# Design review: a minibinder for a Bacilli AAA domain-containing protein

The target was an AAA domain-containing protein from Bacilli, possibly a single domain of it. The site was largely helical, with adjoining loops, and mixed hydrophobic side chains with polar and charged ones.

Target sequence: MLQHKISSKVSSMTKRKLLFIIGEHLTGKSKGVQDYLKEHFGDDWKNHYVDVGLYLQNELSEDQINTYKIFPDEFENDSVQVISQLFNNKHEDFLVFDHCDWLFAEQQTEWLKILMREAEVDRTIIVIVPEEYSGLVPAHSYSVINLRGGFN

Starting binder, 67 residues: SNLMKKIRELVAEMYETLPHPPEELKEDMKKALDSGSPDAVIKVLEEQPAEVFIVASGYARRIKALL

Predicted starting complex, target first:
């Protein structure tokens, strides 16, 4: 059960508390993580969950977004800044990032550095990774839960 | 095809993510999916208005990663 796997991995992380959850489409990974948050944080669980796609969609203005249709490279720089500012605005010591796959697709090493720095201070960070980007997760360097094949 | 099955699953996931998917998106996407062309699906996603563009373009990139 995903929630038990999350609890097990979180309890074993001692320094860099950064966990990647990799799964095939429709494996229920988002629901399983949301259920974990509801169990541990109750009605405040949404404060611990960030839909990165919607977050970027809401934080970027319509004028900025229309610029990205013409100048797509500006999105890469702006998205890193928005994610960096997220940590200035959110103070929760446990955060889940979902739907952040374009950060992997753009090979945005700067956002990964931000997550690693935050996870070394006093936060636990979980990143939900779609299967098509599983090869971009350095599994030897980080804690990983892989939902492929249905085995633990 | 197995590729188009995965693309349909990604589009379904996008609809669950978007709070208010535009009706024109749904109409254009149905035609693109029925055509069996991944490029047609990507084009629909990349042409979306600013209100959903960040989310839609993210799924276009995920579909490209399957090719």
């Amino acid at each position: 059960m995903l929630q038990h796997k999350i609890s097990s991995k979180v309890s074993s992380m001692t320094k860099r508390k950064l966990l990647f959850i990799i799964g095939e489409h429709l494996t229920g990974k988002s629901k399983g993580v949301q259920d974990y948050l509801k169990e541990h944080f109750g009605d405040d669980w949404k404060n611990h969950y960030v839909d990165v796609g919607l977050y970027l969609q809401n934080e970027l203005s319509e004028d900025q977004i229309n610029t990205y249709k013409i100048f797509p490279d500006e999105f890469e720089n702006d998205s890193v800044q928005v994610i960096s500012q997220l940590f200035n605005n959110k103070h929760e010591d446990f955060l889940v990032f979902d739907h952040c796959d374009w950060l992997f697709a753009e090979q945005q090493t700067e956002w990964l550095k931000i997550l690693m720095r935050e996870a070394e201070v006093d936060r636990t960070i979980i990143v939900i990774v779609p299967e098509e980007y599983s090869g971009l997760v350095p599994a030897h360097s980080y804690s990983v839960i892989n939902l492929r094949g249905g085995f633990n | 095809s197995n590729l188009m099955k995965k693309i349909r699953e990604l589009v379904a996931e996008m609809y669950e993510t978007l709070p208010h998917p535009p009706e024109e998106l749904k109409e254009d996407m149905k035609k693109a999916l029925d055509s069996g062309s991944p490029d047609a699906v990507i084009k629909v996603l990349e042409e979306q208005p600013a209100e959903v563009f960040i989310v839609a373009s993210g799924y276009a990139r995920r579909i490209k990663a399957l090719l």

All structures and binding effects here came from computation, not experiment. Each step applied one or two swaps to the running best, initially the starting binder, and was judged against it.

In the starting model, the binder's first helix lay against target His25 and Leu26. A binder loop and the beginning of the fourth helix met target Gln57, Ile65 and Lys69, and that helix continued past target Trp102 toward the acidic Asp101, Glu106 and Glu132.

## The first helix and the beginning of the fourth

Step 1 combined L10T and I54W, and the predicted outcome was a large loss of binding. Binder Leu10 had rested on target His25, while binder Ile54 sat among target Gln57, Leu60, Ile65, Phe75 and Trp102. The variant could not be placed reliably. Tryptophan may have been too bulky for that pocket, though the shorter, polar threonine could also have contributed.

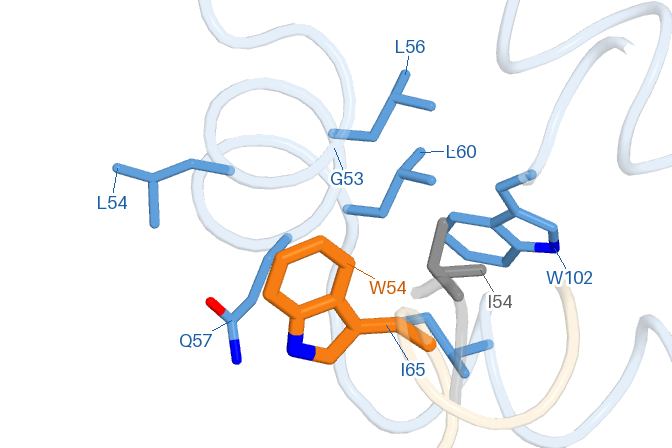
I54W near target Gln57, Leu60, Ile65 and Trp102, with the old side chain gray, the new one orange and target residues blue. Throughout, dashed lines are the polar contacts of just the one model drawn; the discussion ignores those that don't recur across predictions.

For the V55E variant of step 2, predicted binding deteriorated sharply. Binder Val55 had leaned on target Gln57, and with glutamate no dependable bound arrangement emerged. A carboxylate was probably costly to shield from water here, particularly with target Asp51 nearby.

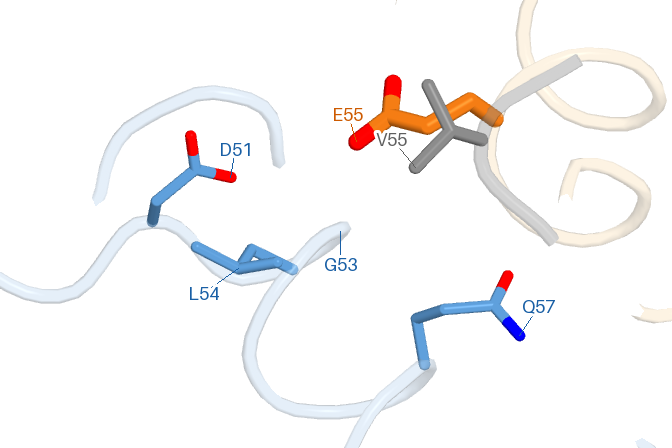
V55E beside target Asp51, Leu54 and Gln57.

Step 3 was I54S, and its computed effect was strongly unfavorable. Binder Ile54 had occupied a mostly hydrophobic pocket, and serine left the binding mode uncertain. This lone swap suggested that the pocket needed nonpolar bulk, which a small hydroxyl-bearing side chain could not supply.

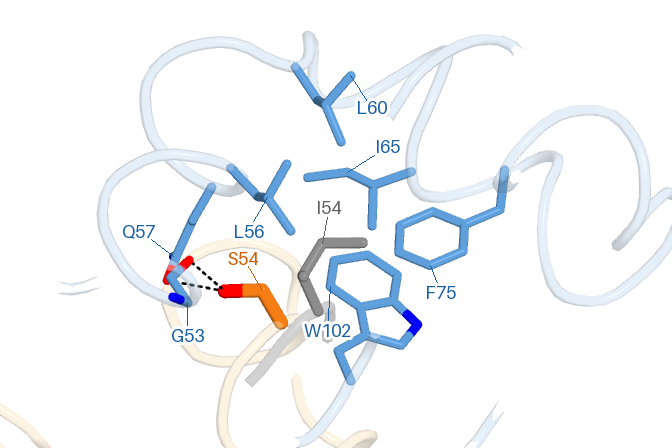
I54S among target Leu60, Ile65, Phe75 and Trp102.

## The loop and its neighbors around target Gln57

The P49I variant of step 4 was dropped, being predicted to bind far worse. Binder Pro49 had only grazed target Lys69, so its contacts did not explain why the variant lacked a clear placement. Proline restricts the backbone, and may have held the loop in shape for its neighbors' hydrogen bonds.

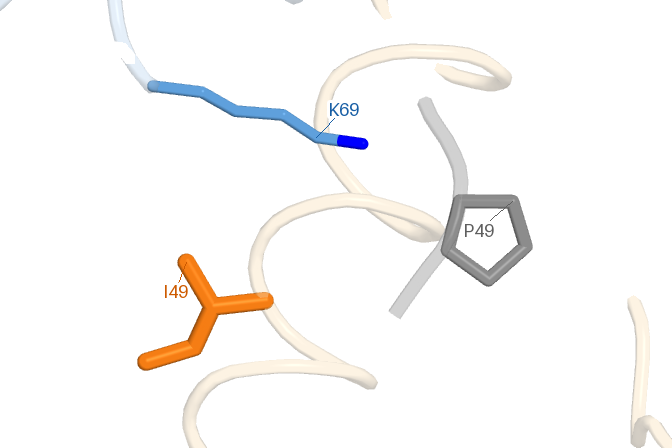
P49I near target Lys69, with the variant laid onto the earlier design's pose.

Step 5 modeled P49V with E51K, which appeared to impair binding severely. Binder Glu51 had made a backbone hydrogen bond to target Gln57 while sitting near the like-charged target Glu62. Lysine could in principle have relieved that repulsion, yet no convincing complex formed. Losing the proline again was a plausible cause, but the charge reversal was never tested alone.

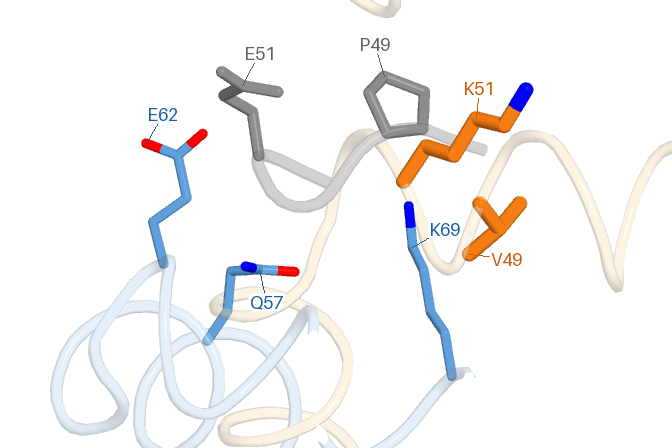
E51K and P49V near target Gln57, Glu62 and Lys69, with the variant overlaid on the earlier design's pose.

The outcome of L10F with I54Y in step 6 was a large loss of predicted binding. The binder had used Leu10 against target His25 and Ile54 in the pocket; with aromatic rings at both positions, its docking was unresolved. Tyrosine, like tryptophan, may have fitted the pocket poorly, although its effect could not be separated from phenylalanine's.

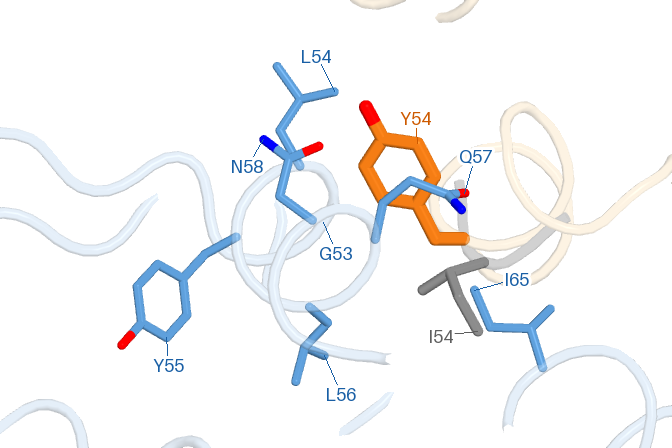
I54Y near target Leu56, Gln57 and Ile65, with the variant set on the earlier design's pose.

With A50G and F53H in step 7, expected binding deteriorated greatly. Binder Ala50 had touched target Glu62 and Ile65, binder Phe53 had covered target Ile65 and Lys69, and both backbones had hydrogen-bonded to target Gln57. The variant had no trustworthy placement. Glycine may have loosened the loop, and histidine offered a smaller, more polar ring.

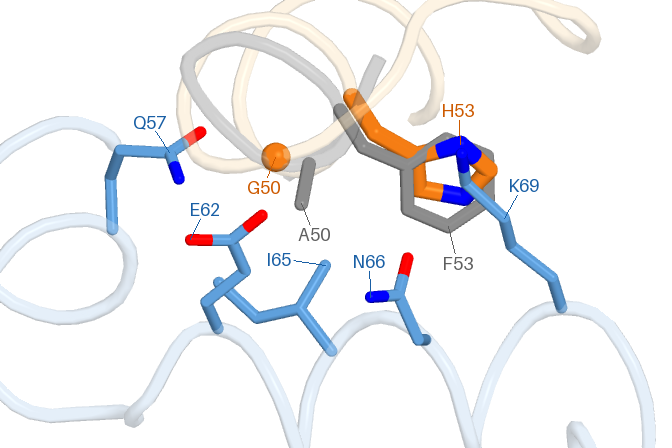
A50G and F53H near target Gln57, Glu62, Ile65 and Lys69, with the variant laid onto the earlier design's pose.

Step 8, A50R, had a very unfavorable effect on modeled binding. The methyl group of binder Ala50 had tucked against target Glu62 and Ile65. Arginine might have paired with that glutamate, but the complex became uncertain, suggesting that space mattered more than charge.

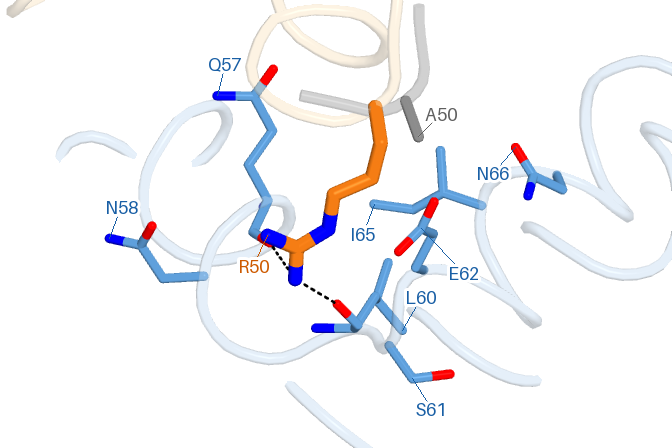
A50R beside target Gln57, Glu62, Ile65 and Asn66.

The step 9 variant, T17S with Q48N, was discarded as a far weaker predicted binder. Binder Thr17 had skimmed target Asp51, Leu54 and His99, and serine still brushed the first two. Binder Asn48 kept the backbone hydrogen bond that glutamine had made to target Lys69. These small differences did not explain the loss.

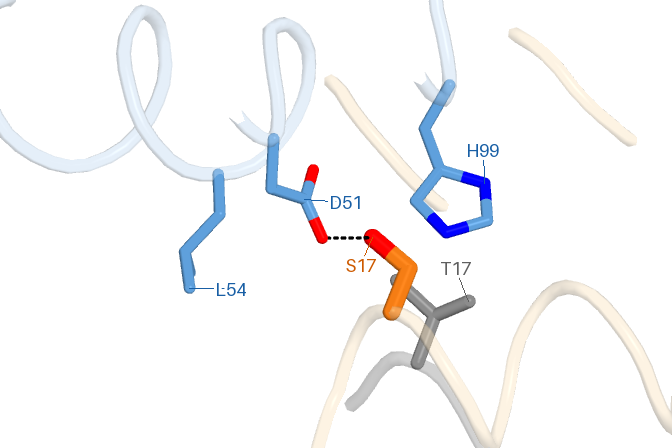
T17S near target Asp51, Leu54 and His99.

## The surfaces around target Trp102 and His25

Step 10 modeled R61M with R62W, which appeared to enhance binding, and the pair entered the running best. Binder Arg61 had lain on target Trp102 and formed a salt bridge with target Glu106; methionine gave up the bridge and nestled against target Asp101, Trp102 and Ala105. Binder Trp62 traded arginine's salt bridges to target Asp101 and Glu132 for a hydrogen bond to Asp101 and added contact with target His25. Better nonpolar packing may have outweighed the lost charge pairs, but this step alone could credit neither swap.

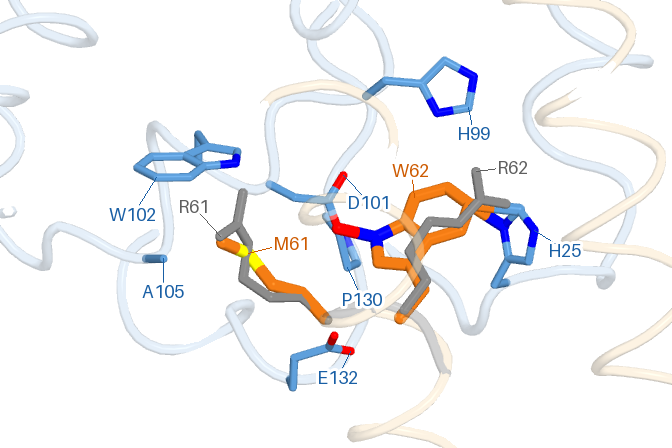
R61M and R62W near target His25, Asp101, Trp102 and Ala105, with the old binder laid onto the new pose.

In step 11, the computed outcome of V52D with F53Y was a large loss of binding. Binder position 52 stayed marginal to target Gln57, and binder Tyr53 kept phenylalanine's contacts with target Gln57, Ile65, Lys69 and Trp102. Both swaps added polarity, but the contacts revealed no cause.

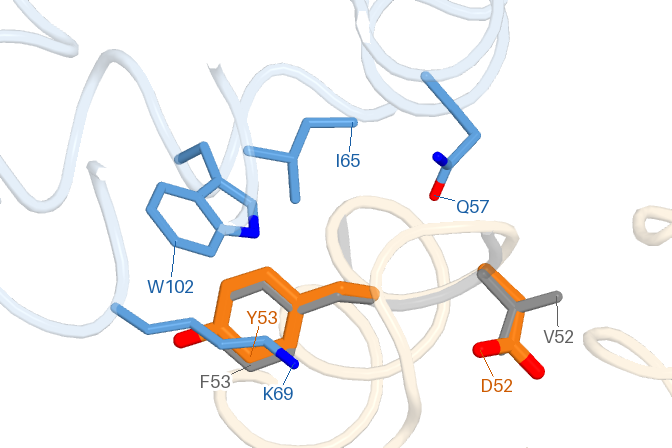
F53Y and V52D near target Gln57, Ile65, Lys69 and Trp102.

For K6L with E13D in step 12, predicted binding deteriorated. Binder Lys6 had rested on target Leu26, which leucine scarcely reached. Binder Glu13 had hydrogen-bonded to target His25 and His99, whereas aspartate, one carbon shorter, only brushed His99. Lost reach at either position could have been responsible.

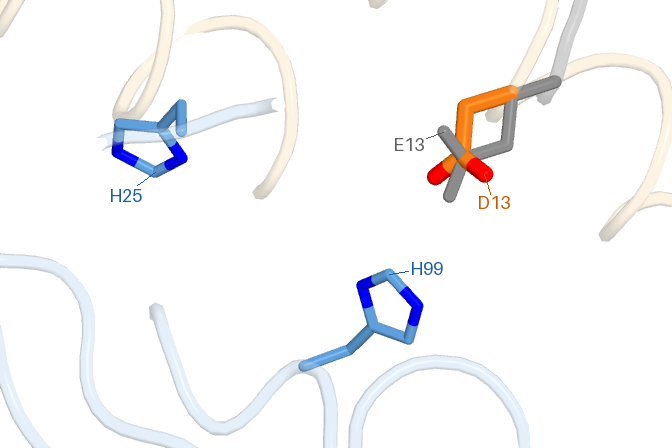
E13D beside target His25 and His99.

Step 13 was M61K, and its modeled effect was unfavorable. Binder Lys61 kept methionine's contacts with target Trp102 and Ala105, lost target Asp101 and formed a salt bridge with target Glu106. Contacts appeared elsewhere, including a hydrogen bond from binder Trp62 to target Glu132, but the one from binder Ser57 to target Trp102 vanished. The restored salt bridge apparently did not repay these losses.

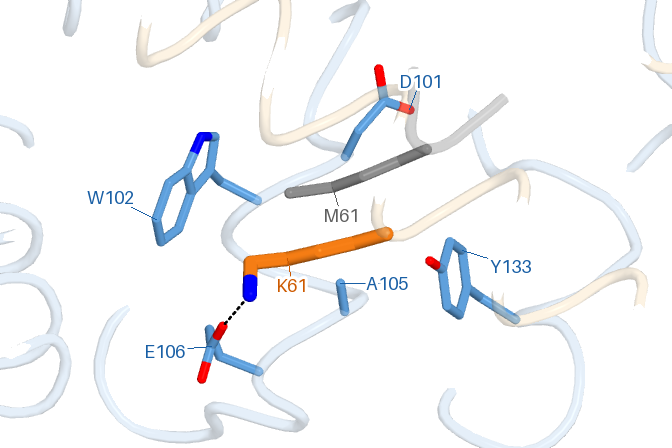
M61K near target Asp101, Trp102, Ala105 and Glu106.

The step 14 variant, E9K with M61L, was dropped, with much worse binding expected. Binder Lys9 lay more fully against target Leu26 than glutamate had, and binder Leu61 met the same target residues as methionine. The contacts left the loss unexplained; the charge reversal and leucine's branched shape were both candidates.

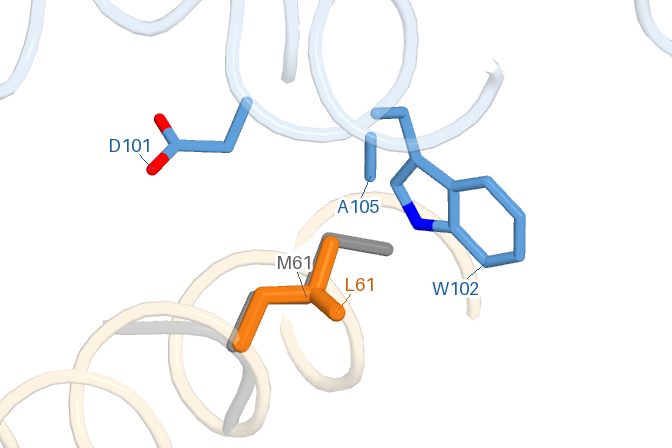
M61L against target Asp101, Trp102 and Ala105.

## The loop beside target Glu62 and Ile65

Step 15 modeled A50L with E51Q, which appeared to impair binding greatly. Both binder positions had made backbone hydrogen bonds to target Gln57, and the variant found no well-defined position. Glutamine removed a like charge near target Glu62, but any benefit may have been overwhelmed by crowding from leucine.

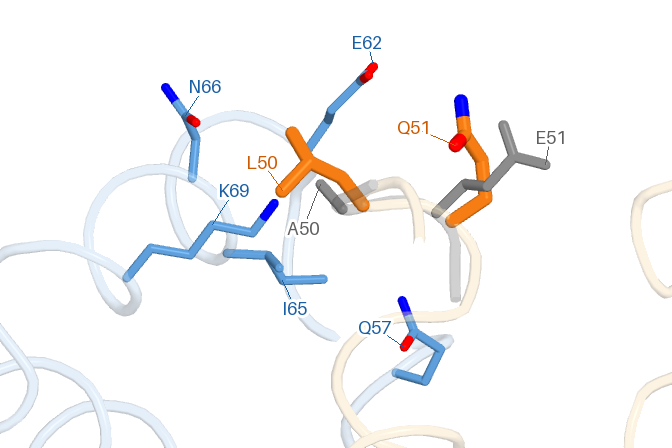
A50L and E51Q near target Gln57, Glu62 and Ile65.

The predicted outcome of A50I in step 16 was a large loss of binding. Binder Ile50 retained alanine's contacts and also reached target Asn66. However, binder Gln48 lost its backbone hydrogen bond to target Lys69, and binder Leu10 came away from target His25. The extra bulk seemed to gain a local contact by shifting the binder.

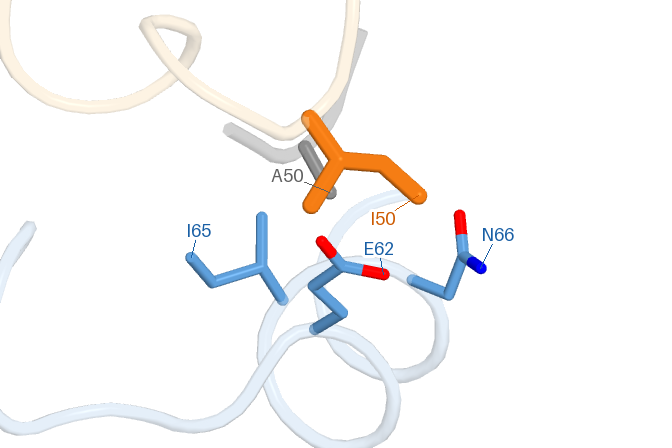
A50I beside target Glu62, Ile65 and Asn66.

## The helices facing target Leu26 and Asp101

For L10S with W62R in step 17, predicted binding improved, and this became the running best. Binder Ser10 made no lasting contact where leucine had touched target His25 and Leu26. The restored binder Arg62 lost tryptophan's contact with target Pro130 but lay against target His25, His99 and Asp101, forming a salt bridge with the last. That charge pairing may have outweighed the lost packing.

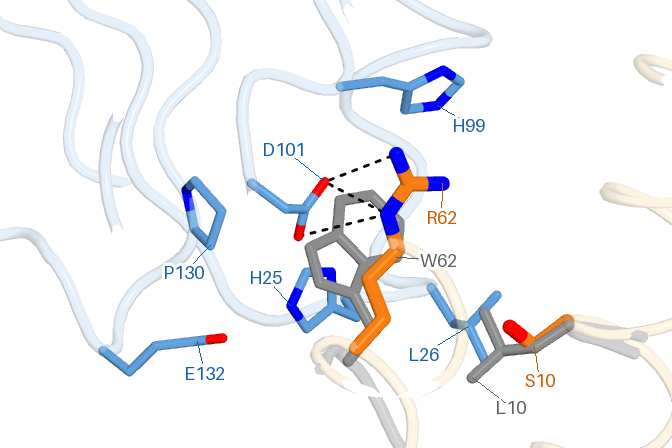
W62R and L10S near target His25, Leu26, His99 and Asp101.

The S10L variant of step 18 was kept as the running best, being predicted to bind better. Unlike serine, binder Leu10 made hydrophobic contact with target Leu26, the likely source of the gain, although binder Met61 slipped off target Ala105. Since serine was the poorer residue here, the previous gain pointed to W62R.

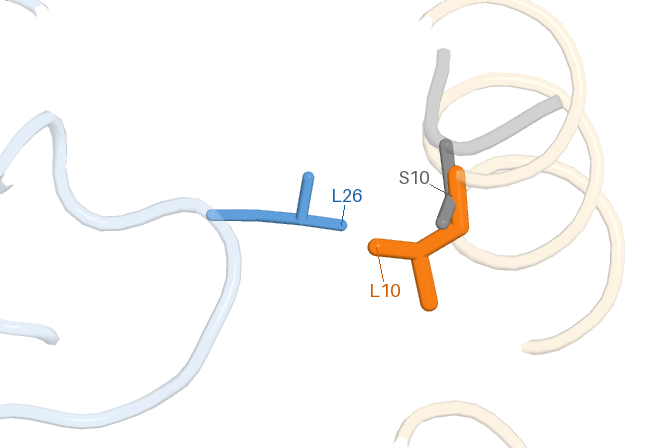
S10L beside target Leu26.

Step 19 paired M61K with R62K, and the computed effect was about neutral, leaving the running best in place. Binder Lys61 kept methionine's contacts and added target Ala105. Binder Lys62 preserved the salt bridge to target Asp101 and hydrogen-bonded to target His99, which lost its bond to binder Glu13. Set against step 13, this suggested that the cost of lysine at binder position 61 depended on its neighbor.

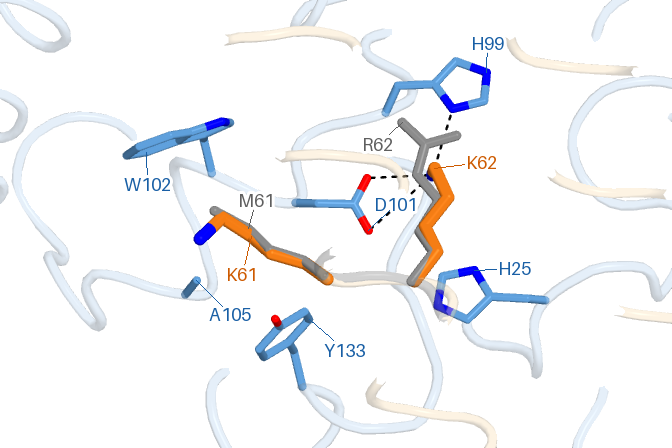
M61K and R62K near target His25, His99, Asp101 and Trp102.

## The whole interface

The best design overall came from step 18: SNLMKKIRELVAEMYETLPHPPEELKEDMKKALDSGSPDAVIKVLEEQPAEVFIVASGYAMRIKALL

It differed from the start only by R61M, so that swap accounted for its far better predicted binding. Its interface was modeled with confidence.

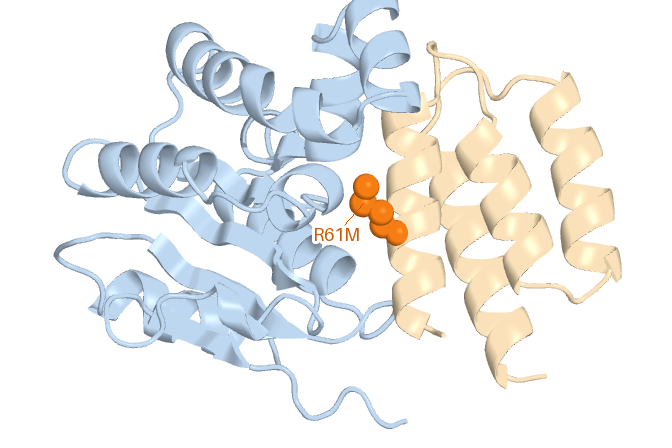
The whole final complex, with the target pale blue, the binder pale orange and the R61M side chain as orange spheres.

The predictions favored a hydrophobic center, with binder Ile54 among target Leu56, Leu60, Ile65 and Trp102, flanked by binder Phe53 and Val55. They also favored keeping binder Pro49 and the small Ala50 in a loop whose backbone hydrogen-bonded to target Gln57 and Lys69.

Along the fourth helix, the preferred binder had Ser57 hydrogen-bonded to target Trp102, a flexible, nonpolar Met61 against the same residue, and a positive side chain at position 62 paired with target Asp101. On the first helix, it had hydrophobic Leu10 against target Leu26, and Glu13 long enough to reach target His99.

On the binder, the predictions argued against enlarging Ala50, replacing Pro49, making position 54 small and polar, or making position 55 acidic. Aromatic residues at position 54 also fared badly, though only in paired swaps. An added contact or salt bridge did not by itself mean better predicted binding.